# Reshaping an antibody interface with TonB

An arginine on a strand of the energy transducer TonB from Hymenobacter sits where the two variable domains of an antibody Fv meet. Around it, the site offers lysines, glycine-containing turns and a nonpolar stretch of strand and helix.

Target: MPVYKDGGGEGLMRFIAANTRYPAGHHESGKVFISFVITETGKVTAVYLQRGLGKPFDEEAVRVVKLLGDFTPYVERGIPSKISYTVPVFFPPKRK

Starting Fv: VH: DVQLQESGPSLVKPSQTLSLTCSVTGDSGKYDVYSWIRKFPGNRLEYMGYVYLLNQTVYNPSLKSRISITRDTSKNQYYLDLNSVTTEDTATYYCANMVKFYWGQGTLVTVSA VL: DIVLTQSPATLSVTPGNSVSLSCRASQSVDKILHWYQQKSHESPRLLIKYASTLASGIPSRFRGRGRGTRFRLSINSVETEDFGMYFCQQDSDEPDTFGGGTKLEIK

The predicted pose of the binder on its target:
Amino acid sequence: MPVYKDGGGEGLMRFIAANTRYPAGHHESGKVFISFVITETGKVTAVYLQRGLGKPFDEEAVRVVKLLGDFTPYVERGIPSKISYTVPVFFPPKRK
Amino acid sequence: DVQLQESGPSLVKPSQTLSLTCSVTGDSGKYDVYSWIRKFPGNRLEYMGYVYLLNQTVYNPSLKSRISITRDTSKNQYYLDLNSVTTEDTATYYCANMVKFYWGQGTLVTVSA
Amino acid sequence: DIVLTQSPATLSVTPGNSVSLSCRASQSVDKILHWYQQKSHESPRLLIKYASTLASGIPSRFRGRGRGTRFRLSINSVETEDFGMYFCQQDSDEPDTFGGGTKLEIK
């Protein structure tokens, strides 16, 4: 299983929450689901909206996910391989 | 074509652990978001929780001490464990992808002495 | 938890007539409310997402409206395949919650 190098799954979700900005002039609560690919070398790429709340929430969620640092590579049967994930981006951000 | 199939025992005794498997077939990502939802007699639905990302989970607080949702990506399977069941846990249990809005067929679990 | 209250609990209708189902939220969910149909021995089927967006493959006789705390699902000219249970669901705030359902039955 790939590991997000800056604190694993909890570190990843903390990074997202800390860097998500709530769009001015809005009051909605909800989730935007963003998909991305981890490359054979552990890089985050191919970030795209899976299911959203509309502009501007969707744009902010994509922006934050694009800021993620590296993972350890996904290894299947000894071979580094690409893999995709989907994460919720919460609005307002959940702080812990 | 993604298909979800729940499996497990149809009868569980009180105080035991209810354990179910969701088998995913078709073109689903190995680390997609999967949920467990149950429907009680009388048609009340309850969202139990989901697993995503690096085995991150979100559980309904009403179940937090009793529920565990896990997965085995090599088998493309998702698991529900519900501890210390009572007759009030009798329900039809569904696995679902609530991001893409698709559901399994459901499996009835009866909790009875 | 956000409580969704559906009314009426049961709605009897003659095919060809139109109906409207209500879902009321205990706090604002904005438009983050979805409608499902569930027939006997079937899994829930998504009808409407985000209050008013018709899901793929759903007949246009279904229509959703509302925002905030008050939502309605309308079915124009009810057909015999429409009888069953209808649920609203929110995923604005966790945990996700469902309404208690409305049973649509033949009069």

All structures and outcomes here come from computed assessments of the interface, with nothing measured experimentally. Numbering is sequential along each chain. Antibody residues are labelled VH or VL, and unlabelled residues belong to TonB. Each round is compared with the parent sequence, the best design so far.

Initially, that arginine, R51, pairs with VL D91 and hydrogen-bonds to VL Y50. VL E94 and VL D96 pair with K31, while VH CDR1 and CDR2 lie against Y85 and its neighbours.

## Round 1

VH L53->V/F101->Y with VL D91->Q/E94->W is predicted to be strongly deleterious. In CDR3, neutral VL Q91 rests against R51 without the salt bridge, and VL W94 gives up the bridges to K31 and K94. VH V53 no longer reaches M13, and VH Y101 only grazes R51. Removing acids from a basic surface is a plausible cause, though no substitution is isolated.

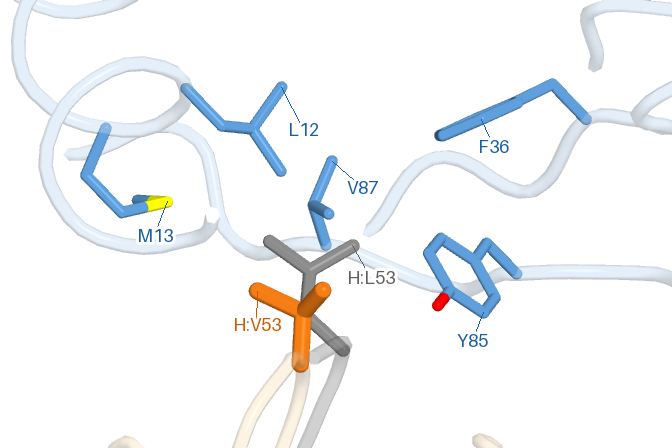
VH L53->V near L12, M13, Y85 and V87, with the old side chain gray, the new one orange and target residues blue. Only one of the repeated predictions is pictured each time, with dashes for its possible hydrogen bonds; some don't hold up in repeat predictions, and the text doesn't count them.

## Round 2

VH D32->T/K100->Q with VL D30->Y/S92->L scores below the parent sequence. VH T32 gains a hydrogen bond to the T86 backbone, VH Q100 gains one to Q50, and VL Y30 removes a like charge beside E28. However, VL L92 loses the serine's hydrogen bonds to the S29 and G30 backbone. That loop may need a small polar partner.

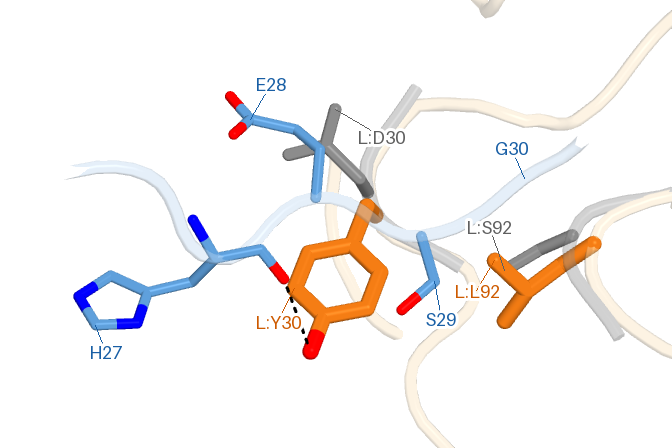
VL S92->L and VL D30->Y beside H27, E28, S29 and G30.

## Round 3

VH L54->V/V99->E/F101->Y with VL E94->S is predicted to bind much more weakly. VH E99 touches more of the target, and VH Y101 hydrogen-bonds to R51. But VH V54 trades G8, G9 and Y85 for M1, and VL S94 cannot pair with the lysines. These losses may outweigh the additions.

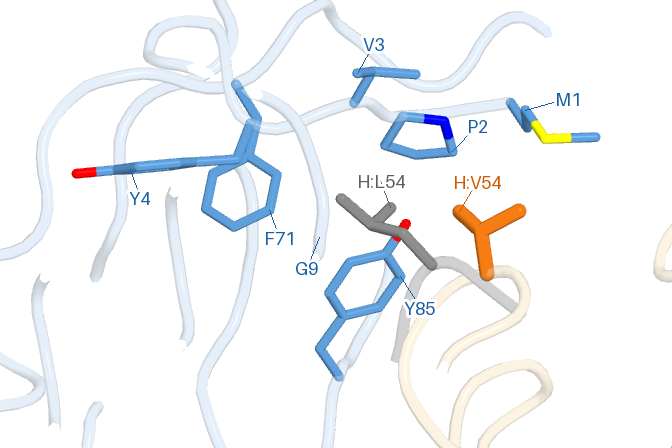
VH L54->V near M1, P2, G9 and Y85.

## Round 4

VH Y31->L/L53->R/L54->F with VL E94->D scores far below the parent sequence. The complex cannot be modelled reliably, so no new contacts explain the result. Charge and bulk in CDR2 might disturb a nonpolar patch, or the shorter acid might miss its lysines, but both ideas are conjecture.

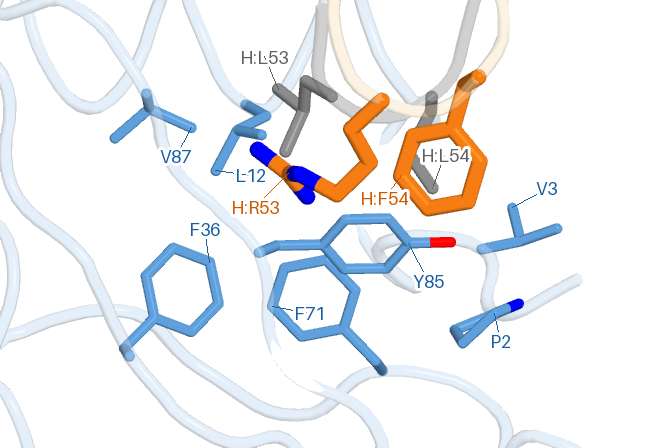
VH L54->F and VH L53->R with L12, F71, Y85 and V87.

## Round 5

VH Y31->W is predicted to be neutral. Tryptophan covers M1, I83 and Y85 just as tyrosine does, and neighbouring VH D32 gains a hydrogen bond to T86. The larger ring fits without an evident advantage, so the parent sequence stays.

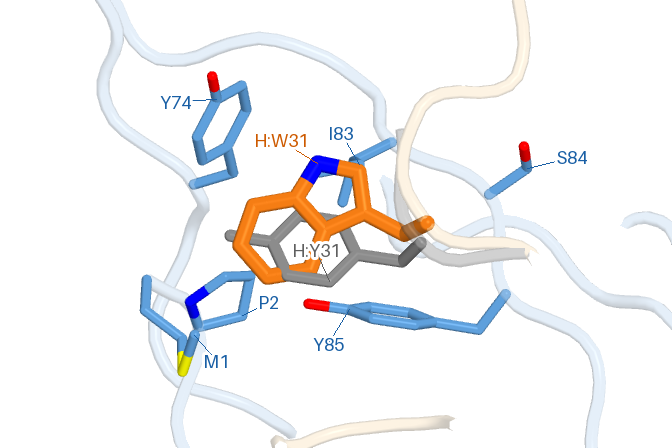
VH Y31->W beside M1, I83 and Y85.

## Round 6

VL I32->V is predicted to improve binding and enters the parent sequence. With a methyl group removed, this CDR1 residue only brushes S29 and target L53, where isoleucine rests firmly against the latter. Elsewhere, VH V99 gains a backbone hydrogen bond to R51. The smaller side chain may let the Fv settle differently, although its own contacts do not explain the gain.

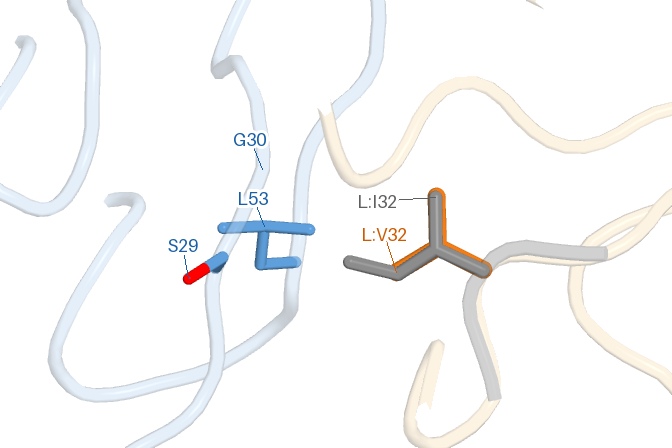
VL I32->V near target S29, G30 and L53.

## Round 7

VH Y31->W, now on the VL V32 background, leaves predicted binding essentially unchanged. The indole keeps I83 and Y85 but lacks the Y74 contact that tyrosine makes in this parent sequence. It is not kept.

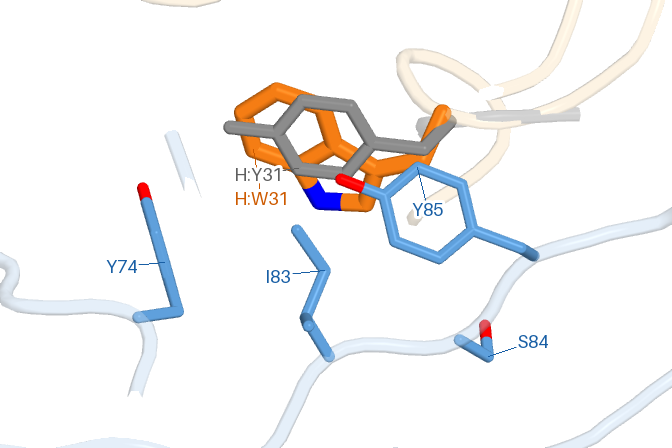
VH Y31->W beside Y74, I83 and Y85.

## Round 8

With VL D91->E, the Fv is predicted to bind more tightly, and the glutamate is carried forward. It preserves the R51 salt bridge and also lies against K31, while VL V32 settles against target L53. The extra methylene probably lets one acid engage both basic side chains.

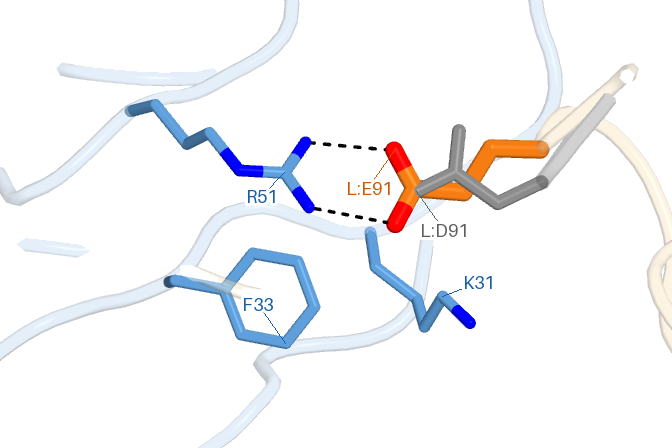
VL D91->E with K31, F33 and R51.

## Round 9

VH Y31->W/L53->Q/F101->S with VL Y50->D is predicted to impair binding severely. VH S101 no longer covers R51, VL D50 loses the hydrogen bonds to R51 and the G52 backbone, and the VH V99 bond to R51 disappears. VH Q53 also loses M13 and Y85. Since VH W31 alone was neutral, suspicion falls on the others: an added acid may be a poor replacement for the rings around the arginine.

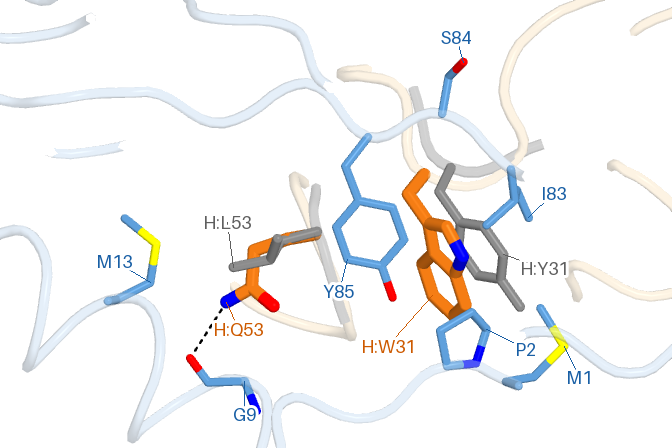
VH Y31->W and VH L53->Q near M1, M13, I83 and Y85.

## Round 10

VH Y31->S scores level with the parent sequence and is set aside. Serine loses M1 but still touches I83 and Y85, while CDR2 shifts its contacts around L12 and M13. An aromatic ring appears unnecessary here.

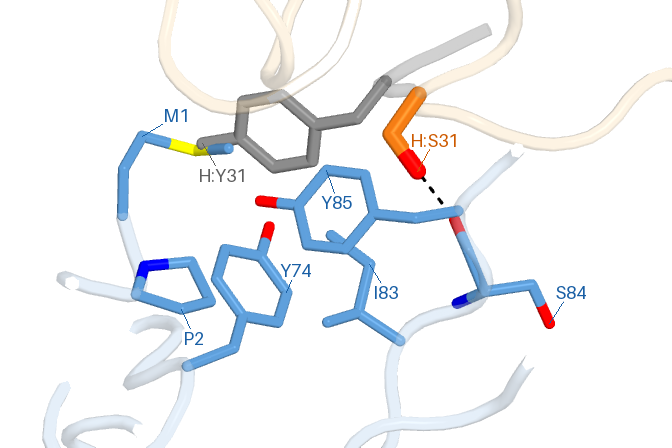
VH Y31->S near M1, I83 and Y85.

## Round 11

The predicted effect of VH Y31->V/D32->Q/V33->T/V99->Q is neutral. VH V31 forms backbone hydrogen bonds with S84 and T86, and VH Q99 adds a bond to T86. VH Q32 and VH T33 make only faint contact, and the VH K30 bridge to E76 is lost. Gains and losses may cancel, and nothing is retained.

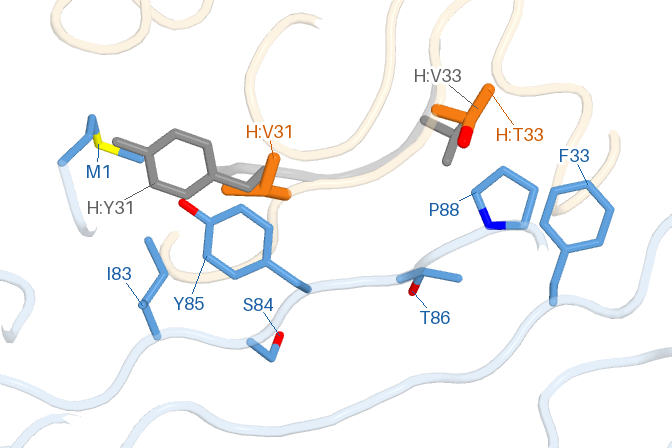
VH Y31->V and VH V33->T with F33, S84, Y85, T86 and P88.

## Round 12

VH Q56->M makes no appreciable difference to predicted binding. The flexible methionine keeps G9 and extends along the helix to E10, but that is not enough to displace the parent sequence.

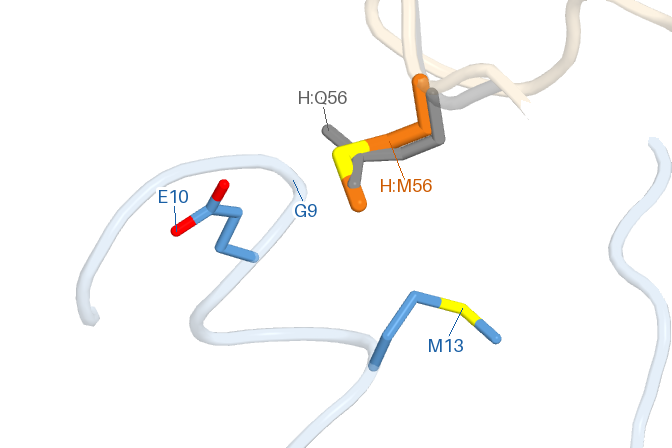
VH Q56->M beside G9, E10 and M13.

## Round 13

VH K30->T/L53->A/V58->I with VL D30->G scores about the same as the parent sequence, which stands. VH T30 loses Y74 and E76, VL G30 leaves E28, and VH I58 just reaches F90 and K94. VH A53 keeps only Y85, while VH L54 takes up contact with L12. Losing the leucine's reach at VH 53 is therefore unlikely to explain the earlier setbacks by itself.

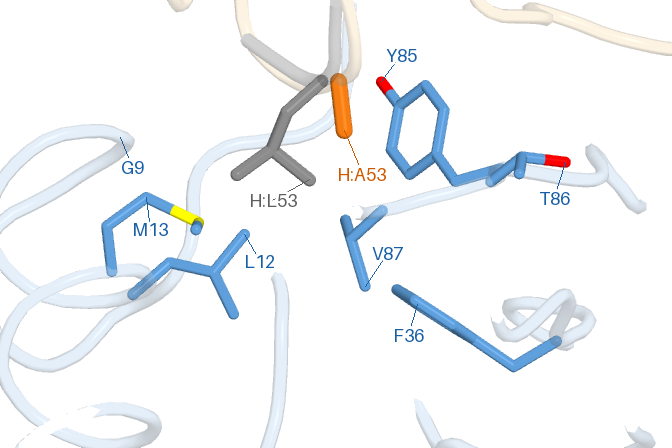
VH L53->A near L12, M13, Y85 and V87.

## Round 14

VH Y31->S/L53->A/Q56->M/V58->I is predicted to be beneficial, and all four substitutions join the parent sequence. VH S31 and VH A53 keep contact with Y85, VH M56 spans G9 and E10, and VH I58 now rests on F90. VH L54 gains P2, and VH N55 gains M1. Each substitution previously appeared in a neutral round, so the benefit seems collective: smaller residues by the strand may help the rest of CDR2 seat itself.

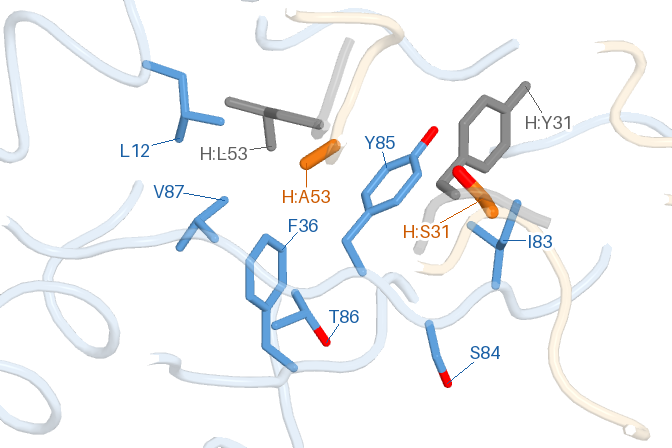
VH Y31->S and VH L53->A with L12, I83, Y85 and V87.

## Round 15

VH S31->N with VL V32->L/E91->D/P95->L is predicted to be neutral and is not adopted. VH N31 hydrogen-bonds to the S84 backbone, VL L32 keeps target L53, and VL L95 makes no lasting contact. VL D91 retains the R51 bridge and bonds to K31 through its backbone. New backbone bonds may offset the shorter acid and the lost contacts with F90 and E76.

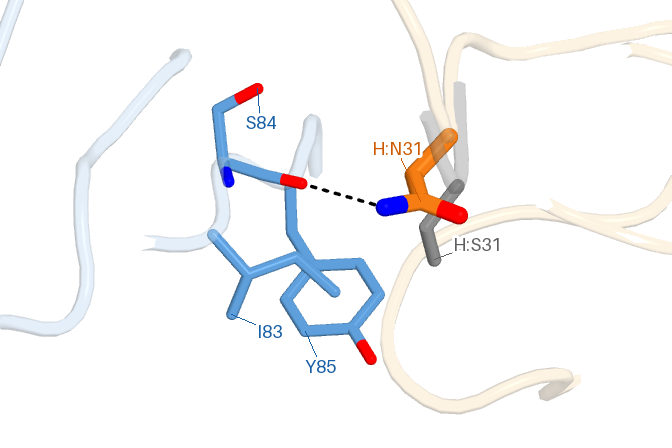
VH S31->N along I83, S84 and Y85.

## Round 16

VH S31->N alone scores on a par with the parent sequence, so serine stays. Asparagine touches I83 and Y85 as before, without the S84 bond seen in round 15, and VH K30 loses its bridge to E76. The position again looks permissive.

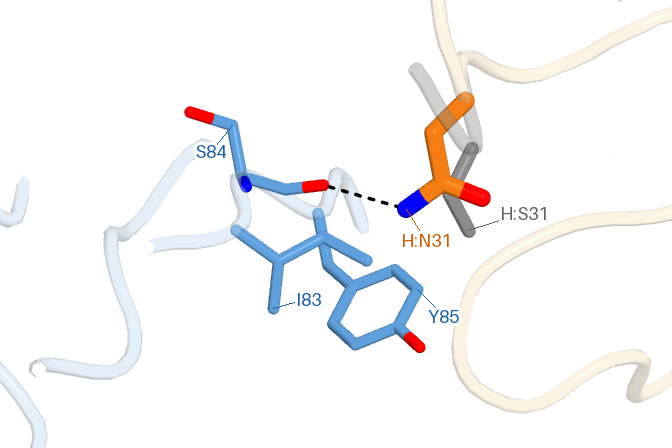
VH S31->N beside I83, S84 and Y85.

## The resulting design

The best design comes from round 14 and carries VH Y31->S/L53->A/Q56->M/V58->I with VL I32->V/D91->E. It scores far above the starting Fv, and its interface is modelled with confidence.

Final Fv: VH: DVQLQESGPSLVKPSQTLSLTCSVTGDSGKSDVYSWIRKFPGNRLEYMGYVYALNMTIYNPSLKSRISITRDTSKNQYYLDLNSVTTEDTATYYCANMVKFYWGQGTLVTVSA VL: DIVLTQSPATLSVTPGNSVSLSCRASQSVDKVLHWYQQKSHESPRLLIKYASTLASGIPSRFRGRGRGTRFRLSINSVETEDFGMYFCQQESDEPDTFGGGTKLEIK

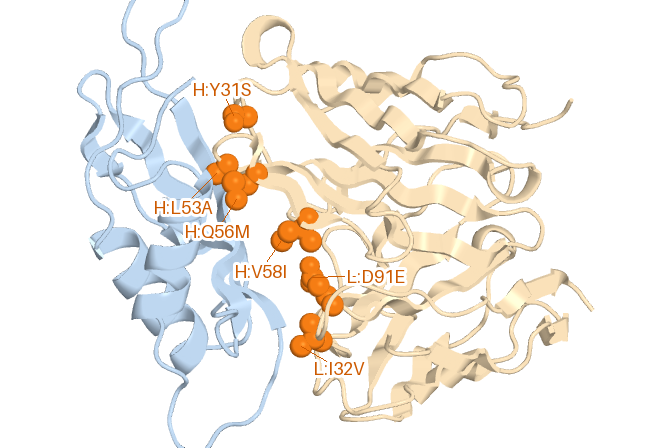
The final complex, with TonB pale blue, the Fv pale orange and side chains that differ from the start as orange spheres.

## What this target wants

The predictions favor acids facing the basic patch: VL E91 at R51 and K31, VL E94 at K31 and K94, and VL D96 at K31. Glutamate is preferred at VL 91 in the isolated comparison, though aspartate is tolerated in combination. R51 is further enclosed by the rings of VL Y50 and VH F101 and by the backbone of VH M98 and VH V99. Small, polar VL S92 suits the S29 and G30 backbone, and compact VL V32 suits the space beside target L53.

On the nonpolar side, the models favor VH L54 against P2, L12, F71 and Y85, with VH Y52 on M13, V87 and P88. Small residues at VH 31 and VH 53 work together with longer hydrophobic ones at VH 56 and VH 58, although VH 31 accepts many sizes.

The predictions argue against replacing VL E94, neutralizing VL 91, putting bulk at VL 92, placing long polar or charged residues at VH 53, or changing VH L54, VH F101 or VL Y50. Those substitutions were tried only in groups, so their individual costs remain uncertain.